# A nanobody interface on a pneumococcal PhoU domain-containing protein

The target was a PhoU domain-containing protein from Streptococcus pneumoniae, and the sequence used may represent a single domain of it.

Target sequence: MKELEEVYRQTSDFIKDALDSVENNDIEKARSLVERHEAINKIERVLRKTHIKRLNKGECSTQAGVNFIDIISHYTRVSDHAMNLAEKVFAEQI

The site lay on helices and combined residues near the target's N-terminus with a stretch from S32 to K53. It offered both nonpolar side chains (A39, I40, I43, V46, L47) and charged ones (including E6, R36, K42 and K49).

Starting nanobody (VHH): EVQLVESGGGLVQPGGSLRLSCAASGRTFRYYDLAWFRQAPGQEREFVAGISALSGTILYADSVRGRFTNSRDNSKNTLYLQMNSLRAEDTAVYYCAASLPTEDDDYSNPSRWDYWGQGTLVTVSS

Structure prediction before any mutation:
């Protein structure tokens, strides 16, 4: 649960910064988000894999494990969309 | 990319204290698992302490548990190691290390860590 809360916080902060970069046409901020997006995606993949292992060992209920993975998948989709928006800010400057 | 720079090493008497700092570059520090390792002459790098980015769980090697305190300050991009009750066997070069979380829970494995600082020397001697 602490892990899910931290990923939520990371995703929320990222989305806010991505939307701010679009709103302000802030090329430097938008460009800086690429590395953060990659870090968040790596963390989400690892967290998904570790929870599948816990589910397979019976360390959590099947429903709790499926809900956890589903929530992470939603975080991934939202952060990907936010990154796509921010990419438009700096892509036209290349 | 993360660059790590340790500081705070020095000469101290047995029973004394030192505080090590590891300053990190970049905007992604908060996402990294962090660790301290140490290496005495002729020895392999030895795990000292670690801290998980996601859970905040702090791990210690048995030899330092109760004497060392590991902490991080994400707002300053800095990892700290407070070392108390120092002993001669604590003499070593201390390294900080960082990696994004992995499936590998073995913090003590040096191969698990992607980024390393240059080290800071701690000498415990009368």
């Amino acid at each position: 649960m602490k892990e899910l809360e931290e990923v939520y916080r990371q995703t929320s902060d990222f989305i806010k910064d991505a939307l701010d970069s679009v709103e302000n046409n802030d090329i430097e901020k938008a460009r800086s988000l690429v590395e953060r997006h990659e870090a968040i995606n790596k963390i989400e993949r690892v967290l998904r894999k570790t929870h599948i292992k816990r589910l397979n060992k019976g360390e959590c209920s099947t429903q709790a494990g499926v809900n956890f993975i589903d929530i992470i998948s939603h975080y991934t989709r939202v952060s990907d969309h936010a990154m796509n928006l921010a990419e438009k800010v700096f892509a036209e400057q290349i | 990319e993360v660059q790590l720079v340790e500081s705070g090493g020095g000469l101290v008497q047995p029973g004394g204290s030192l505080r090590l700092s590891c300053a990190a570059s970049g905007r992604t520090f908060r996402y990294y698992d962090l660790a301290w390792f140490r290496q005495a002459p002729g020895q392999e790098r030895e795990f000292v302490a670690g801290i998980s980015a996601l859970s905040g769980t702090i791990l210690y090697a048995d030899s330092v548990r109760g004497r060392f305190t590991n902490s991080r300050d994400n707002s300053k991009n800095t990892l700290y190691l407070q070392m108390n009750s120092l002993r001669a066997e604590d003499t070593a070069v201390y390294y900080c290390a960082a990696s994004l979380p992995t499936e590998d829970d073995d913090y003590s494995n040096p191969s698990r860590w992607d980024y390393w600082g240059q080290g800071t020397l701690v000498t415990v001697s009368s």

All structures and binding effects described here were predicted by computation, and none was measured in a laboratory. Each variant was made from the best design so far, called the parent, and compared with it. Numbering is sequential along each chain and follows no antibody scheme.

## CDR1 and the surface around target R36

With Y31F, in the binder's CDR1, the modelled interface deteriorated sharply. The tyrosine had rested against target Q10, R36, A39, I40 and I43 and formed a hydrogen bond with R36. Phenylalanine kept the ring, yet the variant could not be placed reliably on the target, which suggested that the hydroxyl mattered in this partly polar setting.

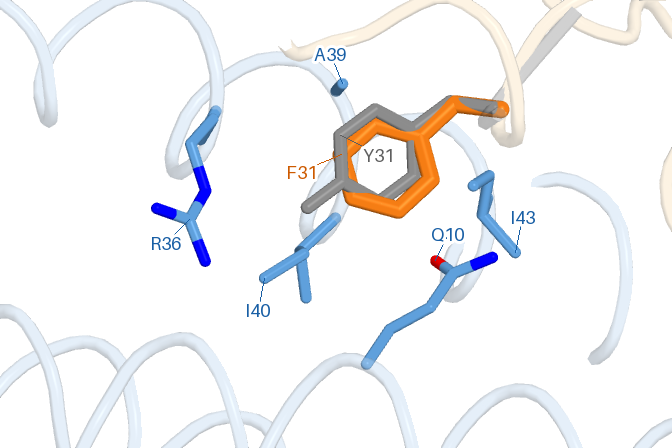
Y31F beside target Q10, R36, A39, I40 and I43, with the old side chain in gray, the new one in orange and target residues in blue. Throughout, dashed lines are the polar contacts of just the one model drawn; the discussion ignores those that don't recur across predictions.

R27L, earlier in the same loop, also caused a large deterioration. The arginine had lain against target S32, and with leucine no dependable binding arrangement emerged. So modest a contact hardly explained the effect, although a nonpolar side chain may have been ill suited to the polar surface around target S32 and E35.

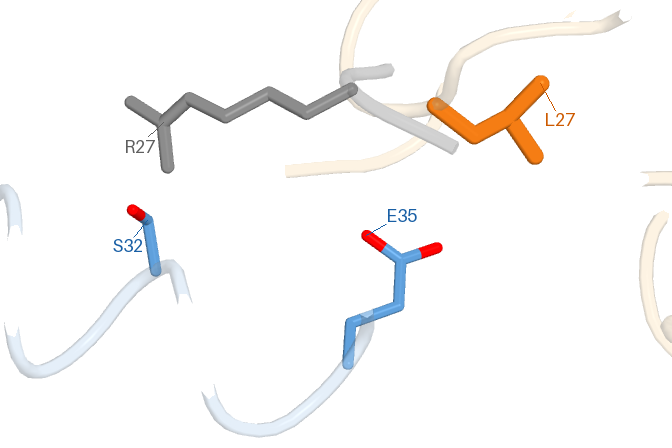
R27L with target S32 and E35.

Y31W made the modelled interface much worse. The tyrosine's packing and its hydrogen bond to target R36 gave way to an uncertain placement of the binder. Tryptophan is larger and carries its hydrogen-bond donor elsewhere, so it probably could not reproduce that fit.

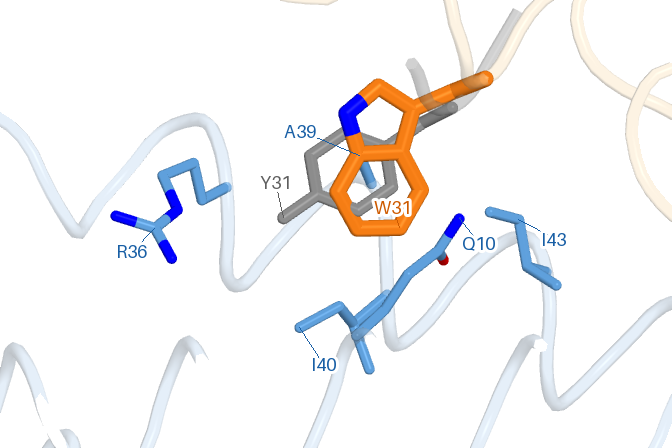
Y31W among target Q10, R36, A39, I40 and I43.

The modelled interface improved with R30S, also in CDR1, and this variant became the parent. Arginine had formed salt bridges with target E6 and D13, whereas serine made a hydrogen bond to target R9. Binder T28 also lost its contact with target E35. Giving up salt bridges might seem costly, but exposed ones often contribute little, and a small neutral residue may have avoided both repulsion from R9 and the cost of ordering a long side chain.

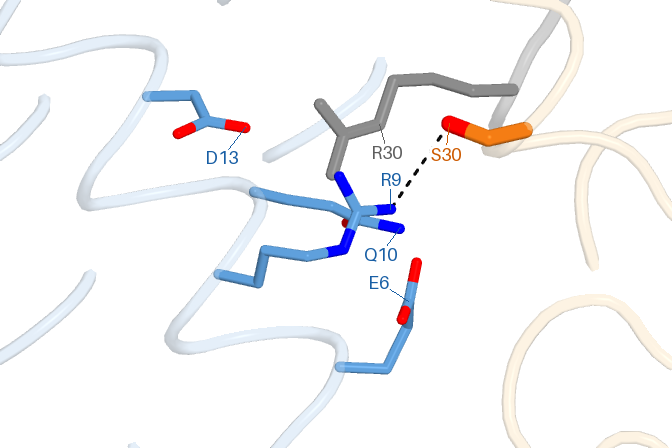
R30S with target E6, R9, Q10 and D13.

On the new parent, Y31H led to a steep deterioration. Tyrosine had still spanned the patch from target Q10 to I43, while the histidine variant had no convincing fit. A smaller, more polar ring probably covered target A39, I40 and I43 poorly and fell short of the hydroxyl's reach.

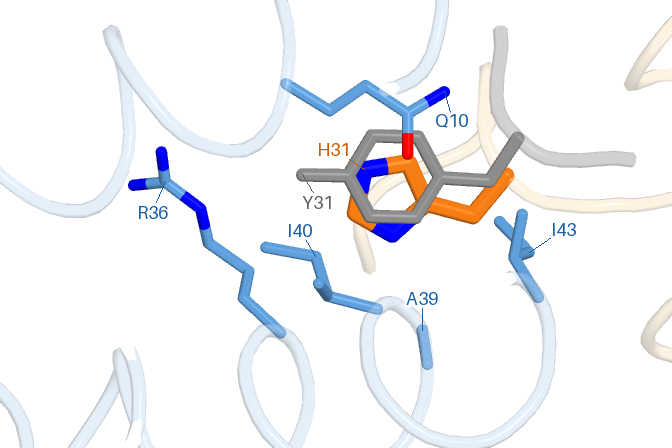
Y31H with target Q10, R36, A39, I40 and I43.

## CDR3 and CDR1 along the target from R36 to K49

T102D, in CDR3, left the modelled interface essentially unchanged and was not kept. Threonine and aspartate both only grazed target V46, so the added negative charge appeared to bring neither a useful partner nor a penalty.

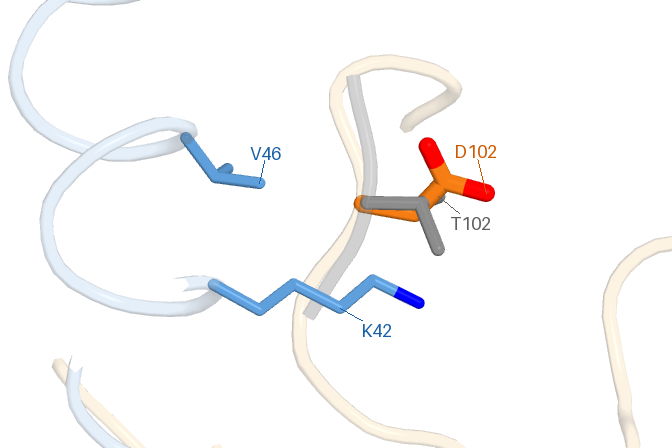
T102D near target K42 and V46.

The modelled interface also held steady with T28V in CDR1, and the parent retained threonine. Both side chains leaned on target R36. They have a similar branched shape, which suggested that this contact did not depend on the threonine hydroxyl.

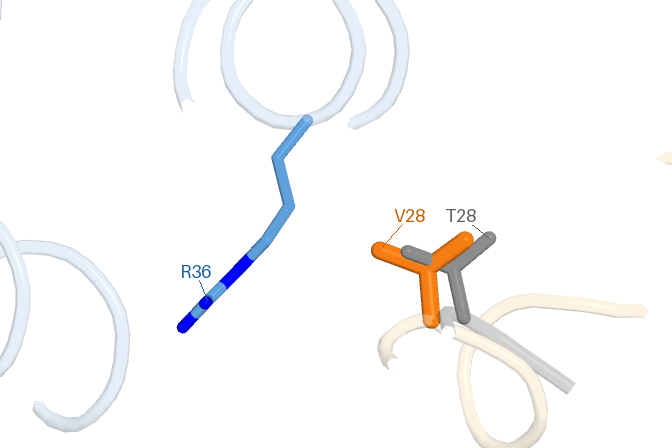
T28V beside target R36.

With E103P in CDR3, the modelled interface deteriorated. Glutamate had lain along target K49 and formed a salt bridge with it, while proline touched target V46 instead. The new nonpolar contact apparently did not make up for the lost charge pair, and proline may also have constrained the loop.

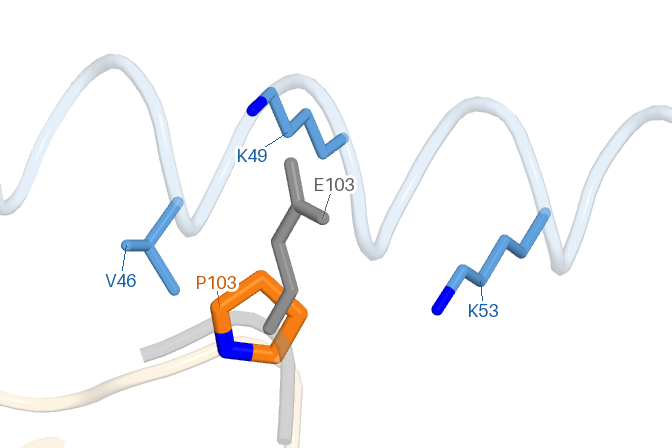
E103P with target V46, K49 and K53.

Y31F, now made on the R30S parent, again caused a severe deterioration. The tyrosine had been seated against target Q10, R36, A39, I40 and I43, and without its hydroxyl the binder's position became unreliable. The preference for tyrosine therefore held with either arginine or serine next door.

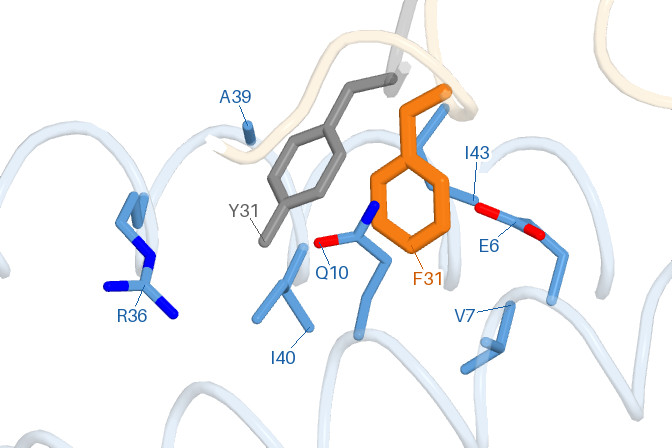
Y31F with target E6, V7, Q10, R36, A39, I40 and I43.

## CDR3 and the surface around target I43

P101L improved the modelled interface and was carried forward alongside R30S. Proline had contacted target I43, and leucine extended that contact to V46 and L47. Elsewhere, binder L54 gained contacts with target V7 and L47, and binder T28 regained target E35. Leucine probably covered the hydrophobic face of the helix more fully and let the other loops settle closer.

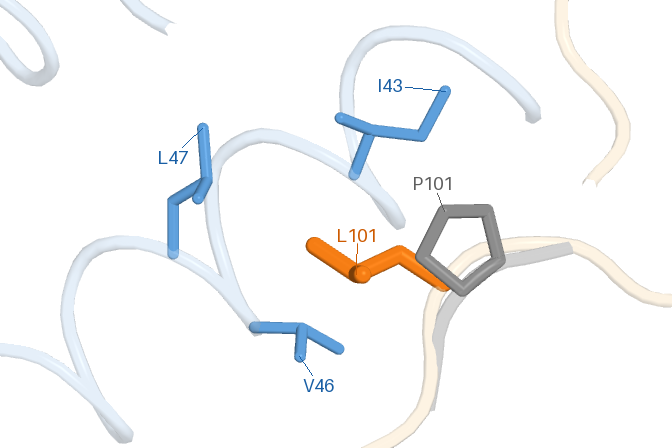
P101L with target I43, V46 and L47.

At the adjacent binder position, L100M brought a large deterioration. Methionine met target A39, K42 and I43 just as leucine had, so the local contacts did not explain the result. However, the hydrogen bond from binder Y31 to target R36 disappeared, hinting that the branched leucine helped to hold CDR1 in register.

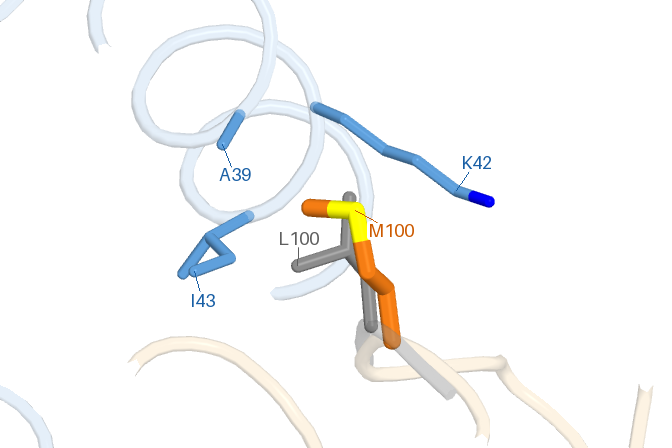
L100M beside target A39, K42 and I43.

The modelled interface deteriorated greatly with L100Y as well. Where leucine had fitted against target A39, K42 and I43, tyrosine left the complex poorly defined. Its long, rigid ring was probably the wrong shape for that space.

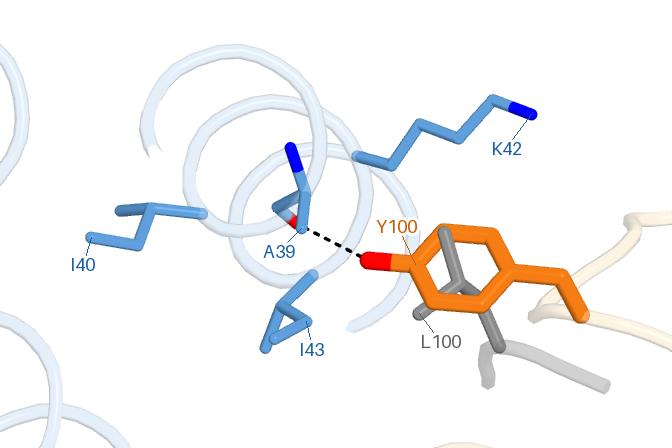
L100Y with target A39, I40, K42 and I43.

L101Y worsened the modelled interface. Tyrosine kept the leucine's contacts with target V46 and L47 but lost I43, and binder L54 no longer reached target L47. An aliphatic side chain seemed better able than a bulky ring to share this patch with CDR2.

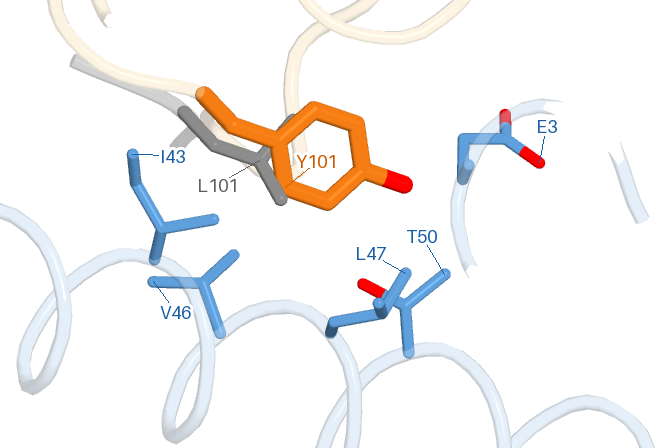
L101Y with target E3, I43, V46, L47 and T50.

## CDR2, CDR3 and the surface near target K2 and V46

S55W, in CDR2, made the modelled interface deteriorate sharply. Serine had only brushed target K2, yet the tryptophan variant had no trustworthy placement. Loss of that light contact was an unlikely cause, and the large ring may instead have crowded the target's N-terminus or disturbed the loop.

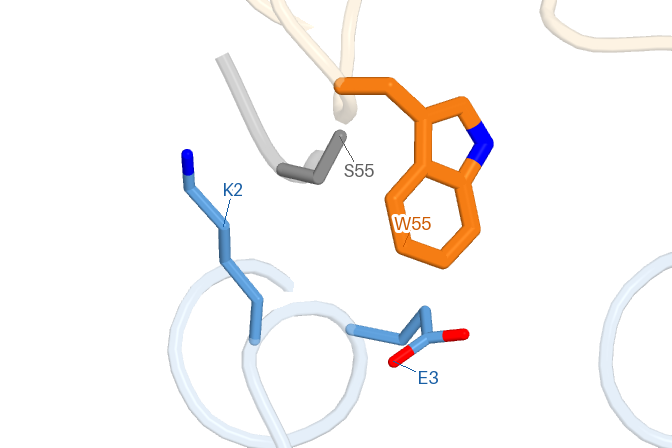
S55W near target K2 and E3.

A large deterioration followed T102V in CDR3. Threonine had made only marginal contact with target V46, and with valine the binding arrangement became uncertain. The contacts offered no explanation. Since aspartate had been tolerated on an earlier parent, the position may have needed a polar side chain for solvation or loop shape.

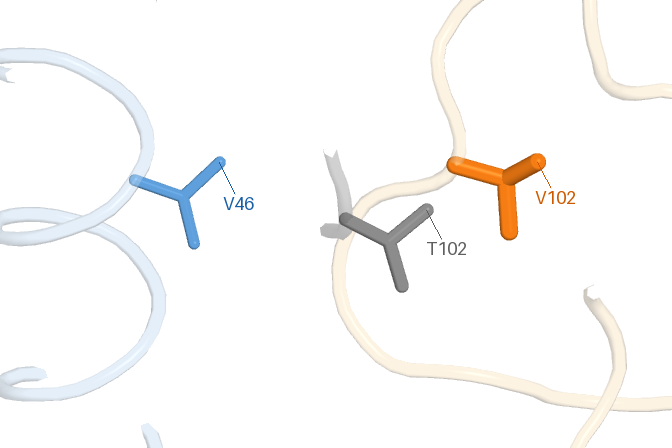
T102V, laid onto the parent's pose, beside target V46.

With L54H in CDR2, the modelled interface became far worse. Leucine had linked target E3, E6 and V7 with I43 and L47, whereas the histidine variant could not be positioned with confidence. A flat, polar ring was probably a poor substitute for nonpolar packing between these parts of the site.

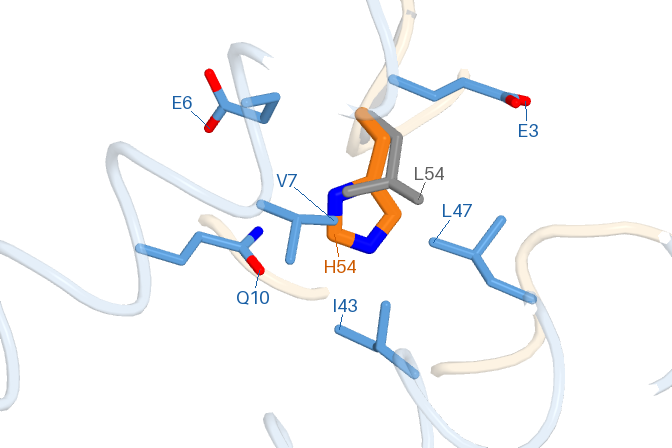
L54H, laid onto the parent's pose, with target E3, E6, V7, Q10, I43 and L47.

## CDR1 and CDR3 along the target from S32 to K53

R27K, in CDR1, made no appreciable difference to the modelled interface, and arginine was retained. Lysine gave up the arginine's contact with target S32 and found no consistent partner. Taken with R27L, this suggested that positive charge or polarity mattered more here than the contact itself.

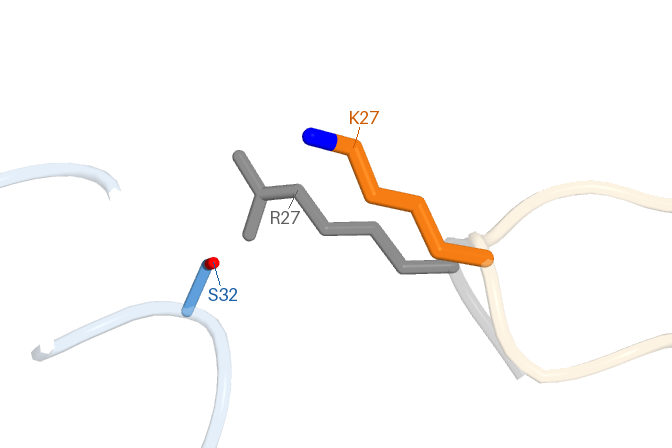
R27K near target S32.

E103P, repeated on the parent carrying P101L, made the modelled interface deteriorate severely. In this parent the glutamate had formed salt bridges with both K49 and K53 of the target, and proline left no well-defined complex. The additional pairing with K53 may explain why the mutation cost more than before.

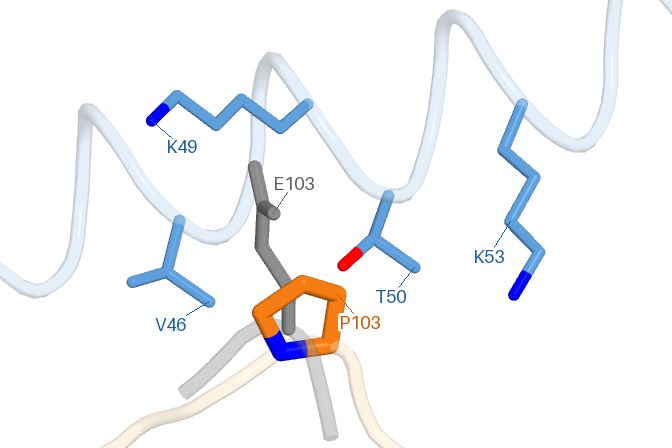
E103P with target V46, K49, T50 and K53.

The modelled interface deteriorated steeply with L100Q in CDR3. Leucine had nestled against target A39, K42 and I43, while the glutamine variant lacked a reliable fit. A polar amide was probably ill suited to this patch, and the methionine and tyrosine variants suggested that leucine's shape mattered as well.

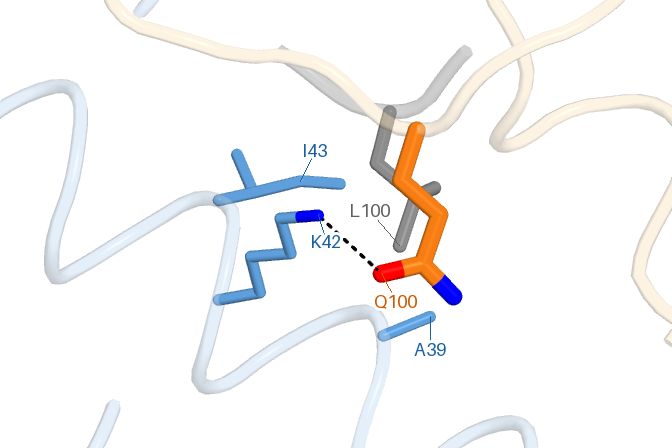
L100Q beside target A39, K42 and I43.

## The interface as a whole

The best design carried R30S and P101L. Its modelled interface was greatly improved over that of the starting nanobody, although confidence in the predicted interface was moderate.

Final sequence: EVQLVESGGGLVQPGGSLRLSCAASGRTFSYYDLAWFRQAPGQEREFVAGISALSGTILYADSVRGRFTNSRDNSKNTLYLQMNSLRAEDTAVYYCAASLLTEDDDYSNPSRWDYWGQGTLVTVSS

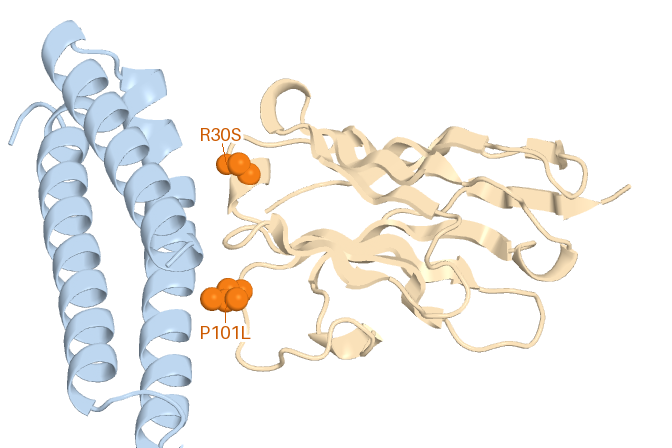
The final complex, with the target in pale blue, the binder in pale orange and the side chains introduced by R30S and P101L as orange spheres.

The predictions favored a binder that surrounded target I43 with leucines: L54 reaching toward target V7 and L47, L100 against target A39 and K42, and L101 across target V46 and L47. Beside this core they favored tyrosine at binder position 31, for its packing and its hydrogen bond to target R36, and glutamate at 103, opposite target K49 and K53.

Around the edge of the binder's interface, they preferred serine to arginine at 30 and accepted arginine or lysine at 27, threonine or valine at 28, and threonine or aspartate at 102. They argued against other aromatic residues at 31, rings in place of the core leucines, and methionine or glutamine at 100. They also disfavored leucine at 27, tryptophan at 55, valine at 102 and proline at 103.